Substitutions in a nanobody against a bacterial GAF domain

An exposed strand edge beside a proline-containing loop poses a mixed chemical problem. A binder has to satisfy backbone hydrogen-bonding groups, cover small nonpolar patches and accommodate charges of both signs nearby. Here that site lies on a bacterial GAF domain-containing protein, and the binder is a nanobody. All structures and binding outcomes below are model predictions rather than measurements.

Target sequence: MSFELQGSGTYEDVVLQAKALIEDEPELVPNMANLSALLNLTLKNINWVGFYTVQPDGNLLLGPFQGKPACIRIKAGRGVCGTALAEKKTLRVADVHAFPGHIACDSASRAEIVVPVMKDGKVYAVLDVDSPFEDRFTAEDEAFLTKIAALLAGKF

Starting nanobody: QVQLVESGGRLVQTGGSLRLSCAASGDIKDDATLGWFRQAPGKEREFVAAISVDDGSTYYADSVAGRFTISRDNAKNTVALQMNSLKPEDTAIYYCAANQQDSDGRIKAYWGQGTQVTVSS

In silico complex, binder last:
Amino acid sequence: MSFELQGSGTYEDVVLQAKALIEDEPELVPNMANLSALLNLTLKNINWVGFYTVQPDGNLLLGPFQGKPACIRIKAGRGVCGTALAEKKTLRVADVHAFPGHIACDSASRAEIVVPVMKDGKVYAVLDVDSPFEDRFTAEDEAFLTKIAALLAGKF
Amino acid sequence: QVQLVESGGRLVQTGGSLRLSCAASGDIKDDATLGWFRQAPGKEREFVAAISVDDGSTYYADSVAGRFTISRDNAKNTVALQMNSLKPEDTAIYYCAANQQDSDGRIKAYWGQGTQVTVSS
């Protein structure tokens, strides 16, 4: 695998790169770290990409990411991440400043997409991507990120 | 489309109470969240309170929890915000909002025109 080629090509190409990147590593932290880095190289016009992991108390804890420092803990049901966890579904939000209960860890963020990392109906983590541009994330972005989250779910 | 019309904003004294109302009409979806945001002069619009259309779950900003109560009258398609123990820092334009998925699957906000609340000492 060549790291010089990471993040280039179509979304289908990047899914294959992601699969190769994590397939031989059983540990979650390195896999989430490398996936965050790959996604940061792939996605244009974003300002944050990373993971939050579900803790024994049912809340989210900051995992590996690329971007500015972020909120460390997020309660289930709070903000876009907490709501995606509680509802067990992807949320694609055009403007986080208009989202009920938004947690403003970085006021520069406008659009946000949160994809649950799910296996057998249980959420283990959320993949979170922010952009400083309103309405940045499309259905194509969502489909791509869903495939990335599914690859990581196999490690839980 | 969604239309939202606020009413009830006025001048009140510190410690007073005020009830805001929002008439919601149009395509309000079962998965929508209806609520209130506010914008003080020179500040960004911030979340105040919300209520889920499907199950009536309520959400409050920490700054208003215990003082404000959101409620919904399904028969009249209205959302009310009861504001008690008002403080000067509650002074703002209060906007009614609906958050729901559009046909593209993204969550977008629909806004009312706003109603002014002023809390004096």

Numbering is sequential along each chain and follows no antibody scheme. At the start, nanobody T33, F47, A50 and N99 surround target P100, while framework residues F37 and W111 rest against target A98. In CDR3, I107 pairs its backbone with target R92 and A94, and D104 and R106 form salt bridges with target R92 and D135, respectively. Each variant is made from, and compared with, the baseline, meaning the best design so far. All substitutions are in the nanobody.

1. Y59W/K108R leaves computed binding about level. In CDR2, Y59 only grazes target G77, whereas tryptophan lies against target P100. In CDR3, K108 brushes target A94, and arginine finds no lasting partner. The added proline contact brings no net benefit in this pair, and the baseline stays.

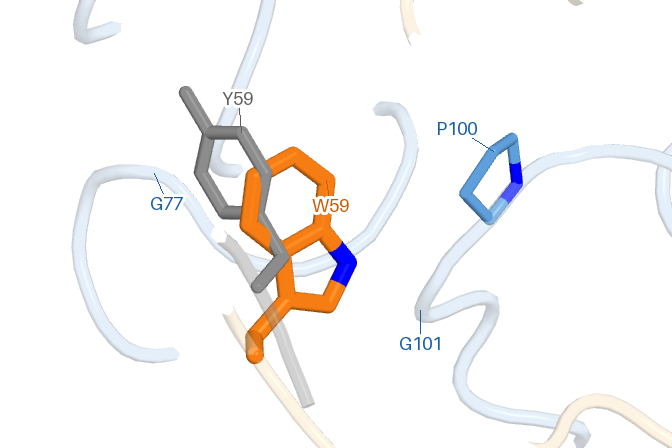
Close-up of Y59W, with the old side chain in gray, the new one in orange and target G77, P100 and G101 in blue. The close-ups each come from a single predicted structure, whose polar contacts are dashed; the description keeps to bonds found in a majority of the models.

2. I107V is computed to be neutral. Valine keeps both backbone hydrogen bonds in CDR3, and its packing shifts from target L91 and V93 to R92, V93 and F99. Both side chains are β-branched and suit an extended backbone, which may explain why they are interchangeable here. The baseline retains isoleucine.

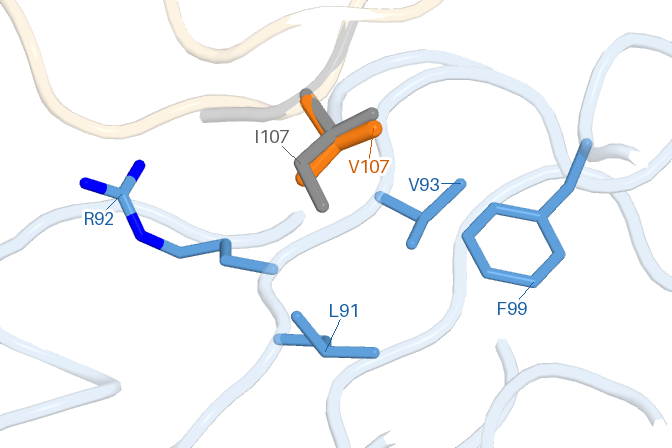
Close-up of I107V with target L91, R92, V93 and F99.

3. I107G sends computed binding sharply down, and the complex can no longer be modelled reliably. Glycine has the backbone groups needed to pair with target R92 and A94, but no side chain to cover L91 and V93. Lost packing and added flexibility probably undermine the pairing, and the substitution is dropped.

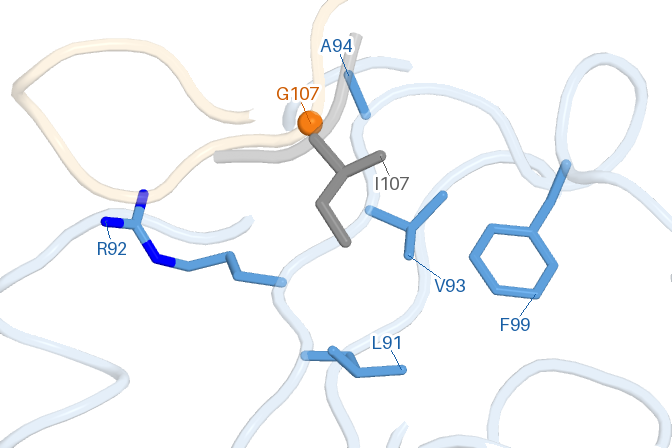
I107G laid onto the baseline pose, with target L91, R92, V93, A94 and F99.

4. D31H/T33Y is computed to be favorable and becomes the baseline. In CDR1, D31 has no persistent contact, while histidine just reaches target K89. Tyrosine packs against target P100, as threonine does. An aromatic face suits a proline ring and may cover it better, but the two substitutions cannot be credited separately.

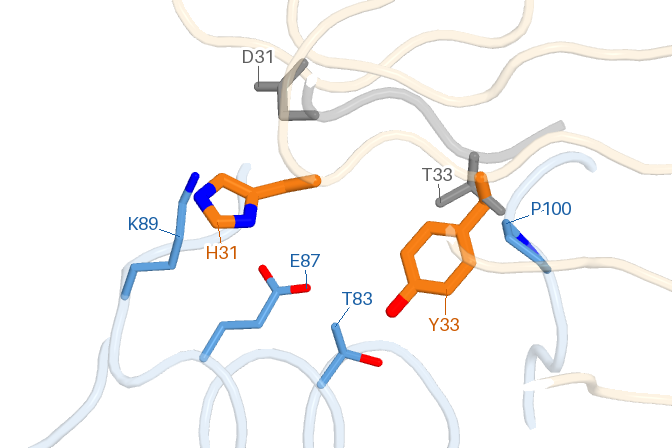
Close-up of D31H/T33Y with target T83, E87, K89 and P100.

5. G105S/R106H is inferior by the score and is set aside. Where glycine only skims target R92, serine pairs with its backbone, packs against target T90 and hydrogen-bonds to target E142. Histidine rests on R92 but reduces the salt bridge with target D135 to a hydrogen bond, and nanobody D104 loses its backbone bond to R92. The new polar contacts apparently fail to repay this rearrangement of CDR3.

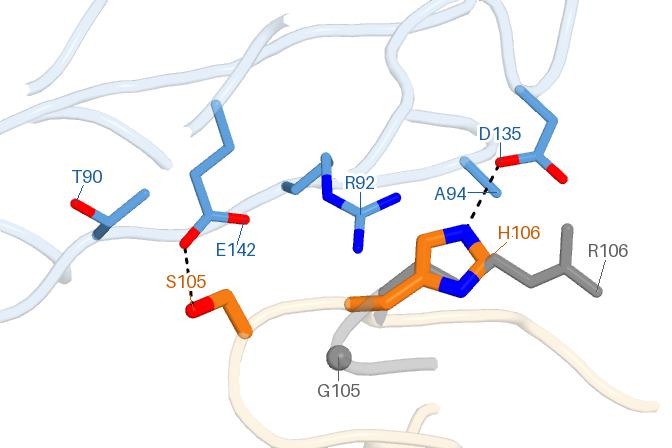
Close-up of G105S/R106H with target T90, R92, A94, D135 and E142.

6. With D104Y/I107M, computed binding falls steeply, and no dependable binding geometry emerges. In the baseline, D104 bonds through its backbone to target R92, and I107 covers target L91, V93 and F99. Removing an acid near that arginine could be costly, as could putting flexible methionine in the paired segment. Neither is carried forward.

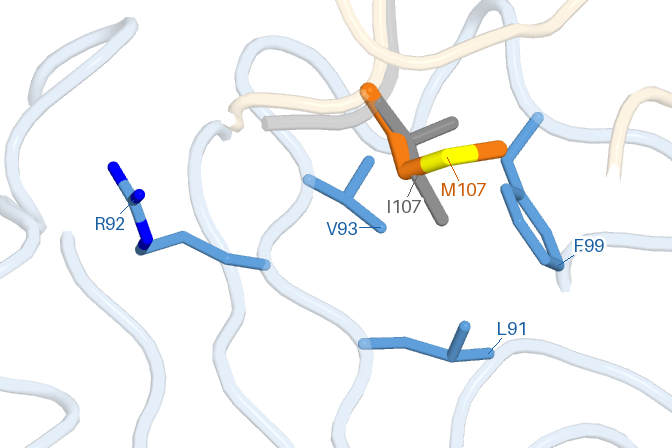
Close-up of I107M with target L91, R92, V93 and F99.

7. Y33T/I107F is computed to be strongly unfavorable, with no trustworthy placement on the target. It takes the aromatic ring away from target P100 and introduces a bulky one where isoleucine meets the target strand. Two parts of the interface change at once, so the cause is unresolved, and the baseline holds.

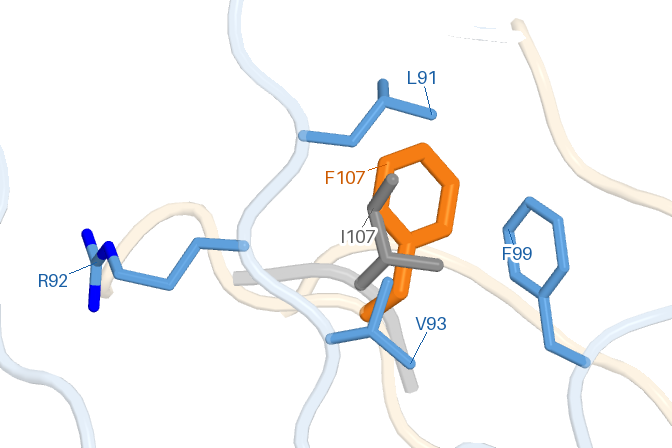
Close-up of I107F with target L91, R92, V93 and F99.

8. R106Y/A109L is far inferior by the score, and its position on the target is uncertain. Tyrosine cannot reproduce arginine's salt bridge with target D135. Leucine adds bulk where alanine lightly touches target A98, a residue already flanked by nanobody F37 and W111. Crowding there is plausible but untested alone, and both are discarded.

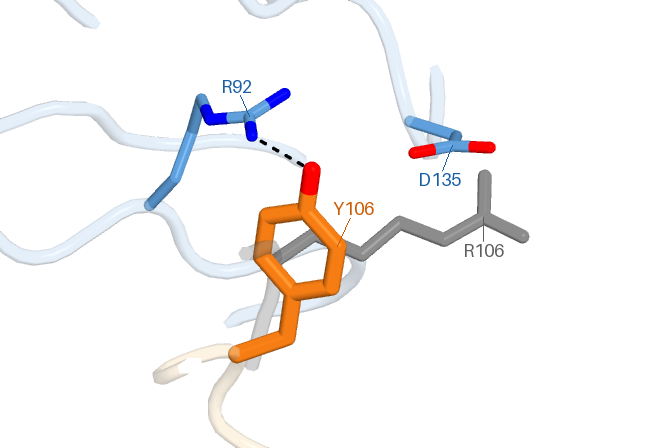
Close-up of R106Y with target R92 and D135.

9. Y59S makes little difference to computed binding. Neither tyrosine nor serine holds a stable target contact in this background, so the ring seems to contribute little. The baseline keeps Y59.

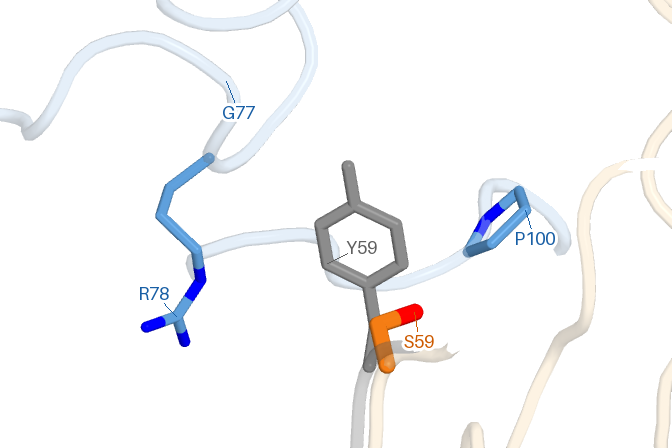
Close-up of Y59S with target G77, R78 and P100.

10. Y33T/D54R is computed to be unfavorable and yields no reliable pose, so it is not kept. Y33 lies against target P100 in the baseline, while D54 in CDR2 has no regular partner. Losing the ring may be responsible, although the charge reversal could also disturb the binding surface.

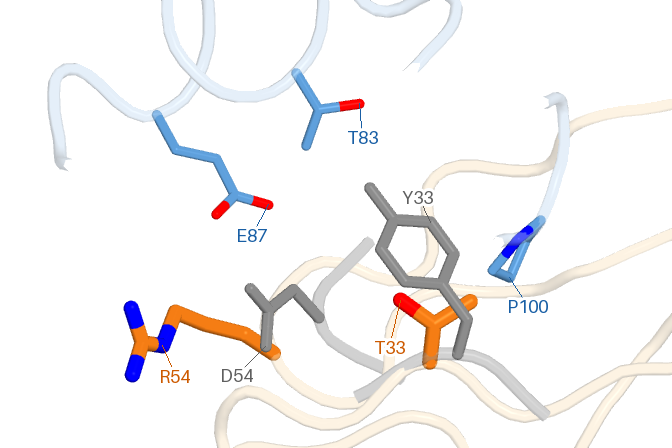
Close-up of Y33T/D54R with target T83, E87 and P100.

11. Y59L raises computed binding and gives a new baseline. Leucine reaches target P100 where tyrosine makes no sustained contact, although nanobody I107 loses its packing against target F99. Since serine brings no gain, simply removing tyrosine is unlikely to be the reason. Tryptophan also reaches P100, without net benefit alongside K108R, so the way a side chain fits against the proline may matter.

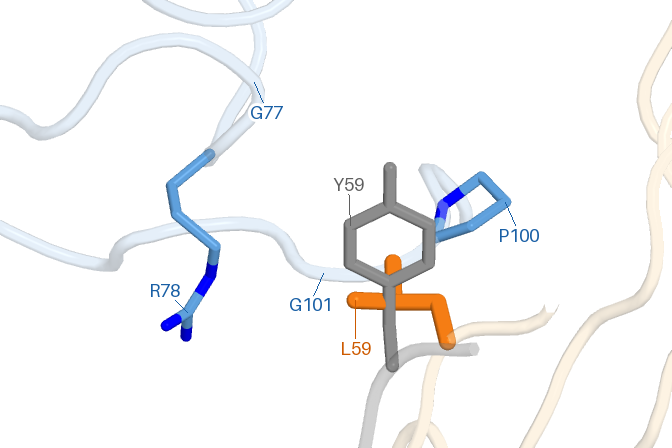
Close-up of Y59L with target G77, R78, P100 and G101.

12. L59Y/I107F is inferior by the score. Position 59 leaves target P100 for R78. Phenylalanine keeps the backbone pairing and packs against target V93 and F99 instead of L91 and V93. Nanobody Y33 gains contacts with target T83 and E87, but nanobody N99 loses its hydrogen bond to the backbone of target A98. Undoing Y59L could itself explain the decline, so the cost of phenylalanine remains unclear. The baseline is unchanged.

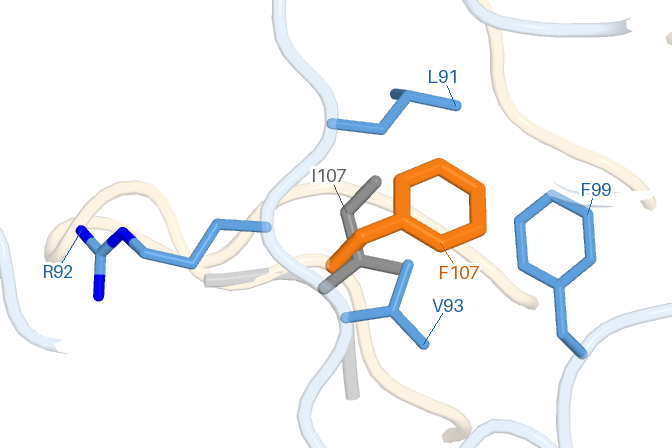
Close-up of I107F with target L91, R92, V93 and F99.

13. Under H31D/Y33T, computed binding goes down. Neither residue at position 31 keeps a target contact, and both at position 33 pack against target P100, so the contacts alone do not explain the loss. This reversal of variant 4 again supports the H31 and Y33 pair, which stays.

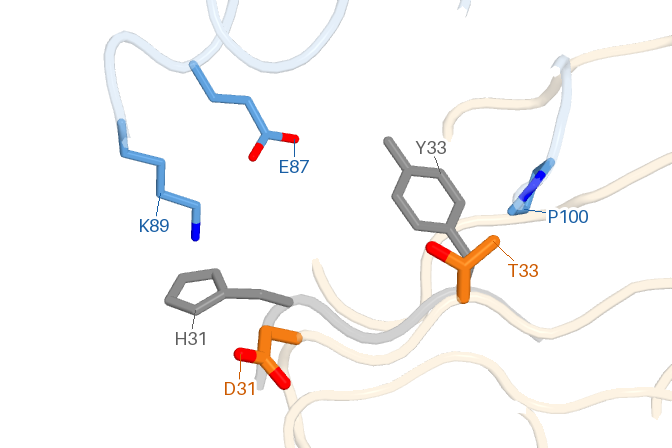
Close-up of H31D/Y33T with target E87, K89 and P100.

14. L59R is computed to be favorable and takes over as the baseline. Arginine retains leucine's packing against target P100, hydrogen-bonds to the backbones of target G77 and P100, and both packs against and hydrogen-bonds to target T83. Nanobody Y33 also gains a hydrogen bond to target E87. A long side chain ending in several donors appears well suited to bridging these two loops and the helix.

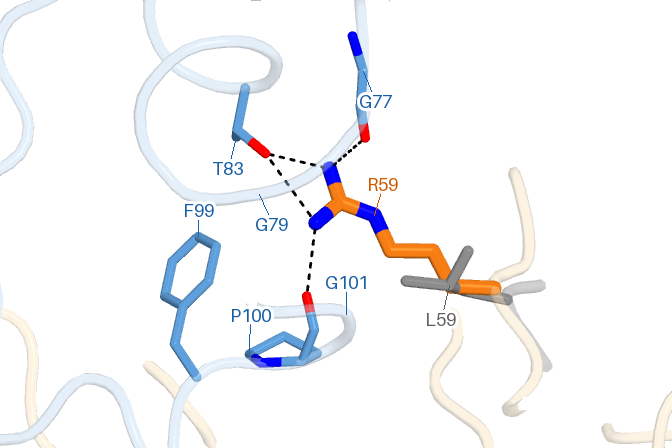
Close-up of L59R with target G77, G79, T83, F99, P100 and G101.

15. R59H/A109M brings a large drop in computed binding and leaves the pose undetermined. Histidine is probably too short to span arginine's partners, target G77, T83 and P100. Methionine enlarges the alanine beside target A98, echoing the leucine in variant 8. Either could be responsible, and neither is retained.

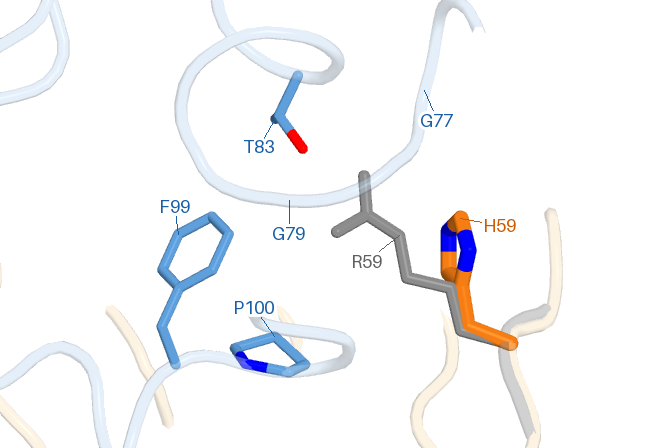
R59H laid onto the baseline pose, with target G77, G79, T83, F99 and P100.

16. R106L/I107V is superior by the score and is adopted. Leucine gives up the salt bridge with target D135 and packs against target R92 and A94. Valine preserves the backbone pairing and exchanges target L91 for R92 and F99, still touching V93. Nanobody R59 stops packing against target P100 but keeps its hydrogen bonds. The earlier neutrality of I107V hints that leucine drives the gain, perhaps by replacing a positive charge near R92 with nonpolar contact, but that test used a different background.

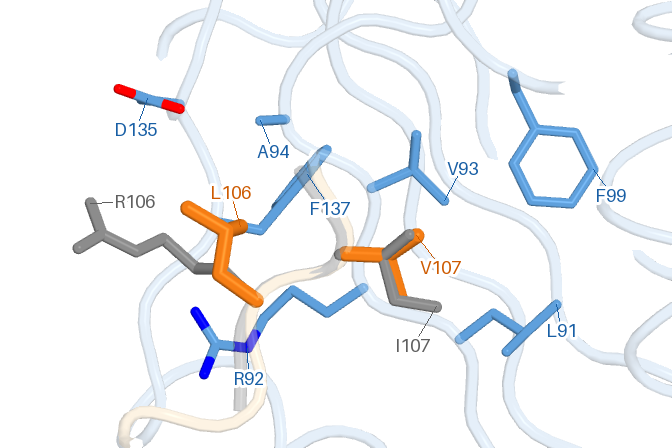
Close-up of R106L/I107V with target L91, R92, V93, A94, F99, D135 and F137.

Variant 16 is the best design overall. It carries D31H, T33Y, Y59R, R106L and I107V, has a confidently modelled interface, and is predicted to bind far better than the starting nanobody.

Final nanobody: QVQLVESGGRLVQTGGSLRLSCAASGDIKDHAYLGWFRQAPGKEREFVAAISVDDGSTRYADSVAGRFTISRDNAKNTVALQMNSLKPEDTAIYYCAANQQDSDGLVKAYWGQGTQVTVSS

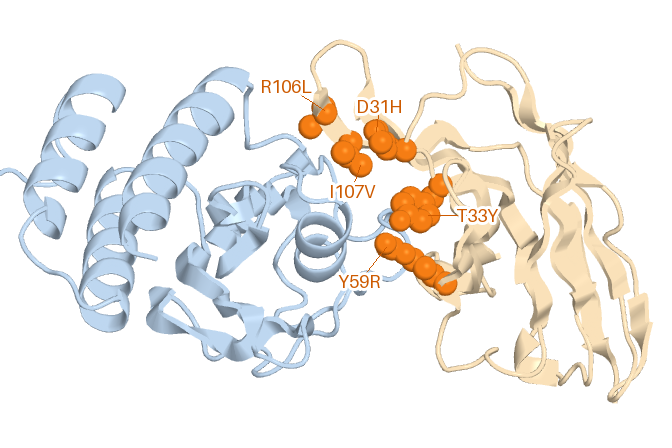
The final complex, with the target in pale blue, the nanobody in pale orange and side chains that differ from the start as orange spheres.

Against this target, the predictions favor a CDR3 backbone paired with target R92 and A94, supported by isoleucine or valine at nanobody position 107. Beside it, they favor leucine at 106, tested together with V107, while D104 forms a salt bridge with target R92. The salt bridge to target D135 appears dispensable.

Around target P100, the preferred design has tyrosine at 33, accompanied by H31, to cover the proline and hydrogen-bond to target E87. Arginine at 59 supplies donors to target G77, T83 and P100. Nanobody F37, F47, N99 and W111 complete the contacts with the target loop from A98 to G101.

The clearest thing to avoid is glycine at 107. The predictions also disfavor variants that return Y33 to threonine, enlarge A109, place histidine or tyrosine at 106, replace R59 with histidine, or carry D104Y or a larger residue at 107. Those warnings are less certain, because each comes from paired substitutions.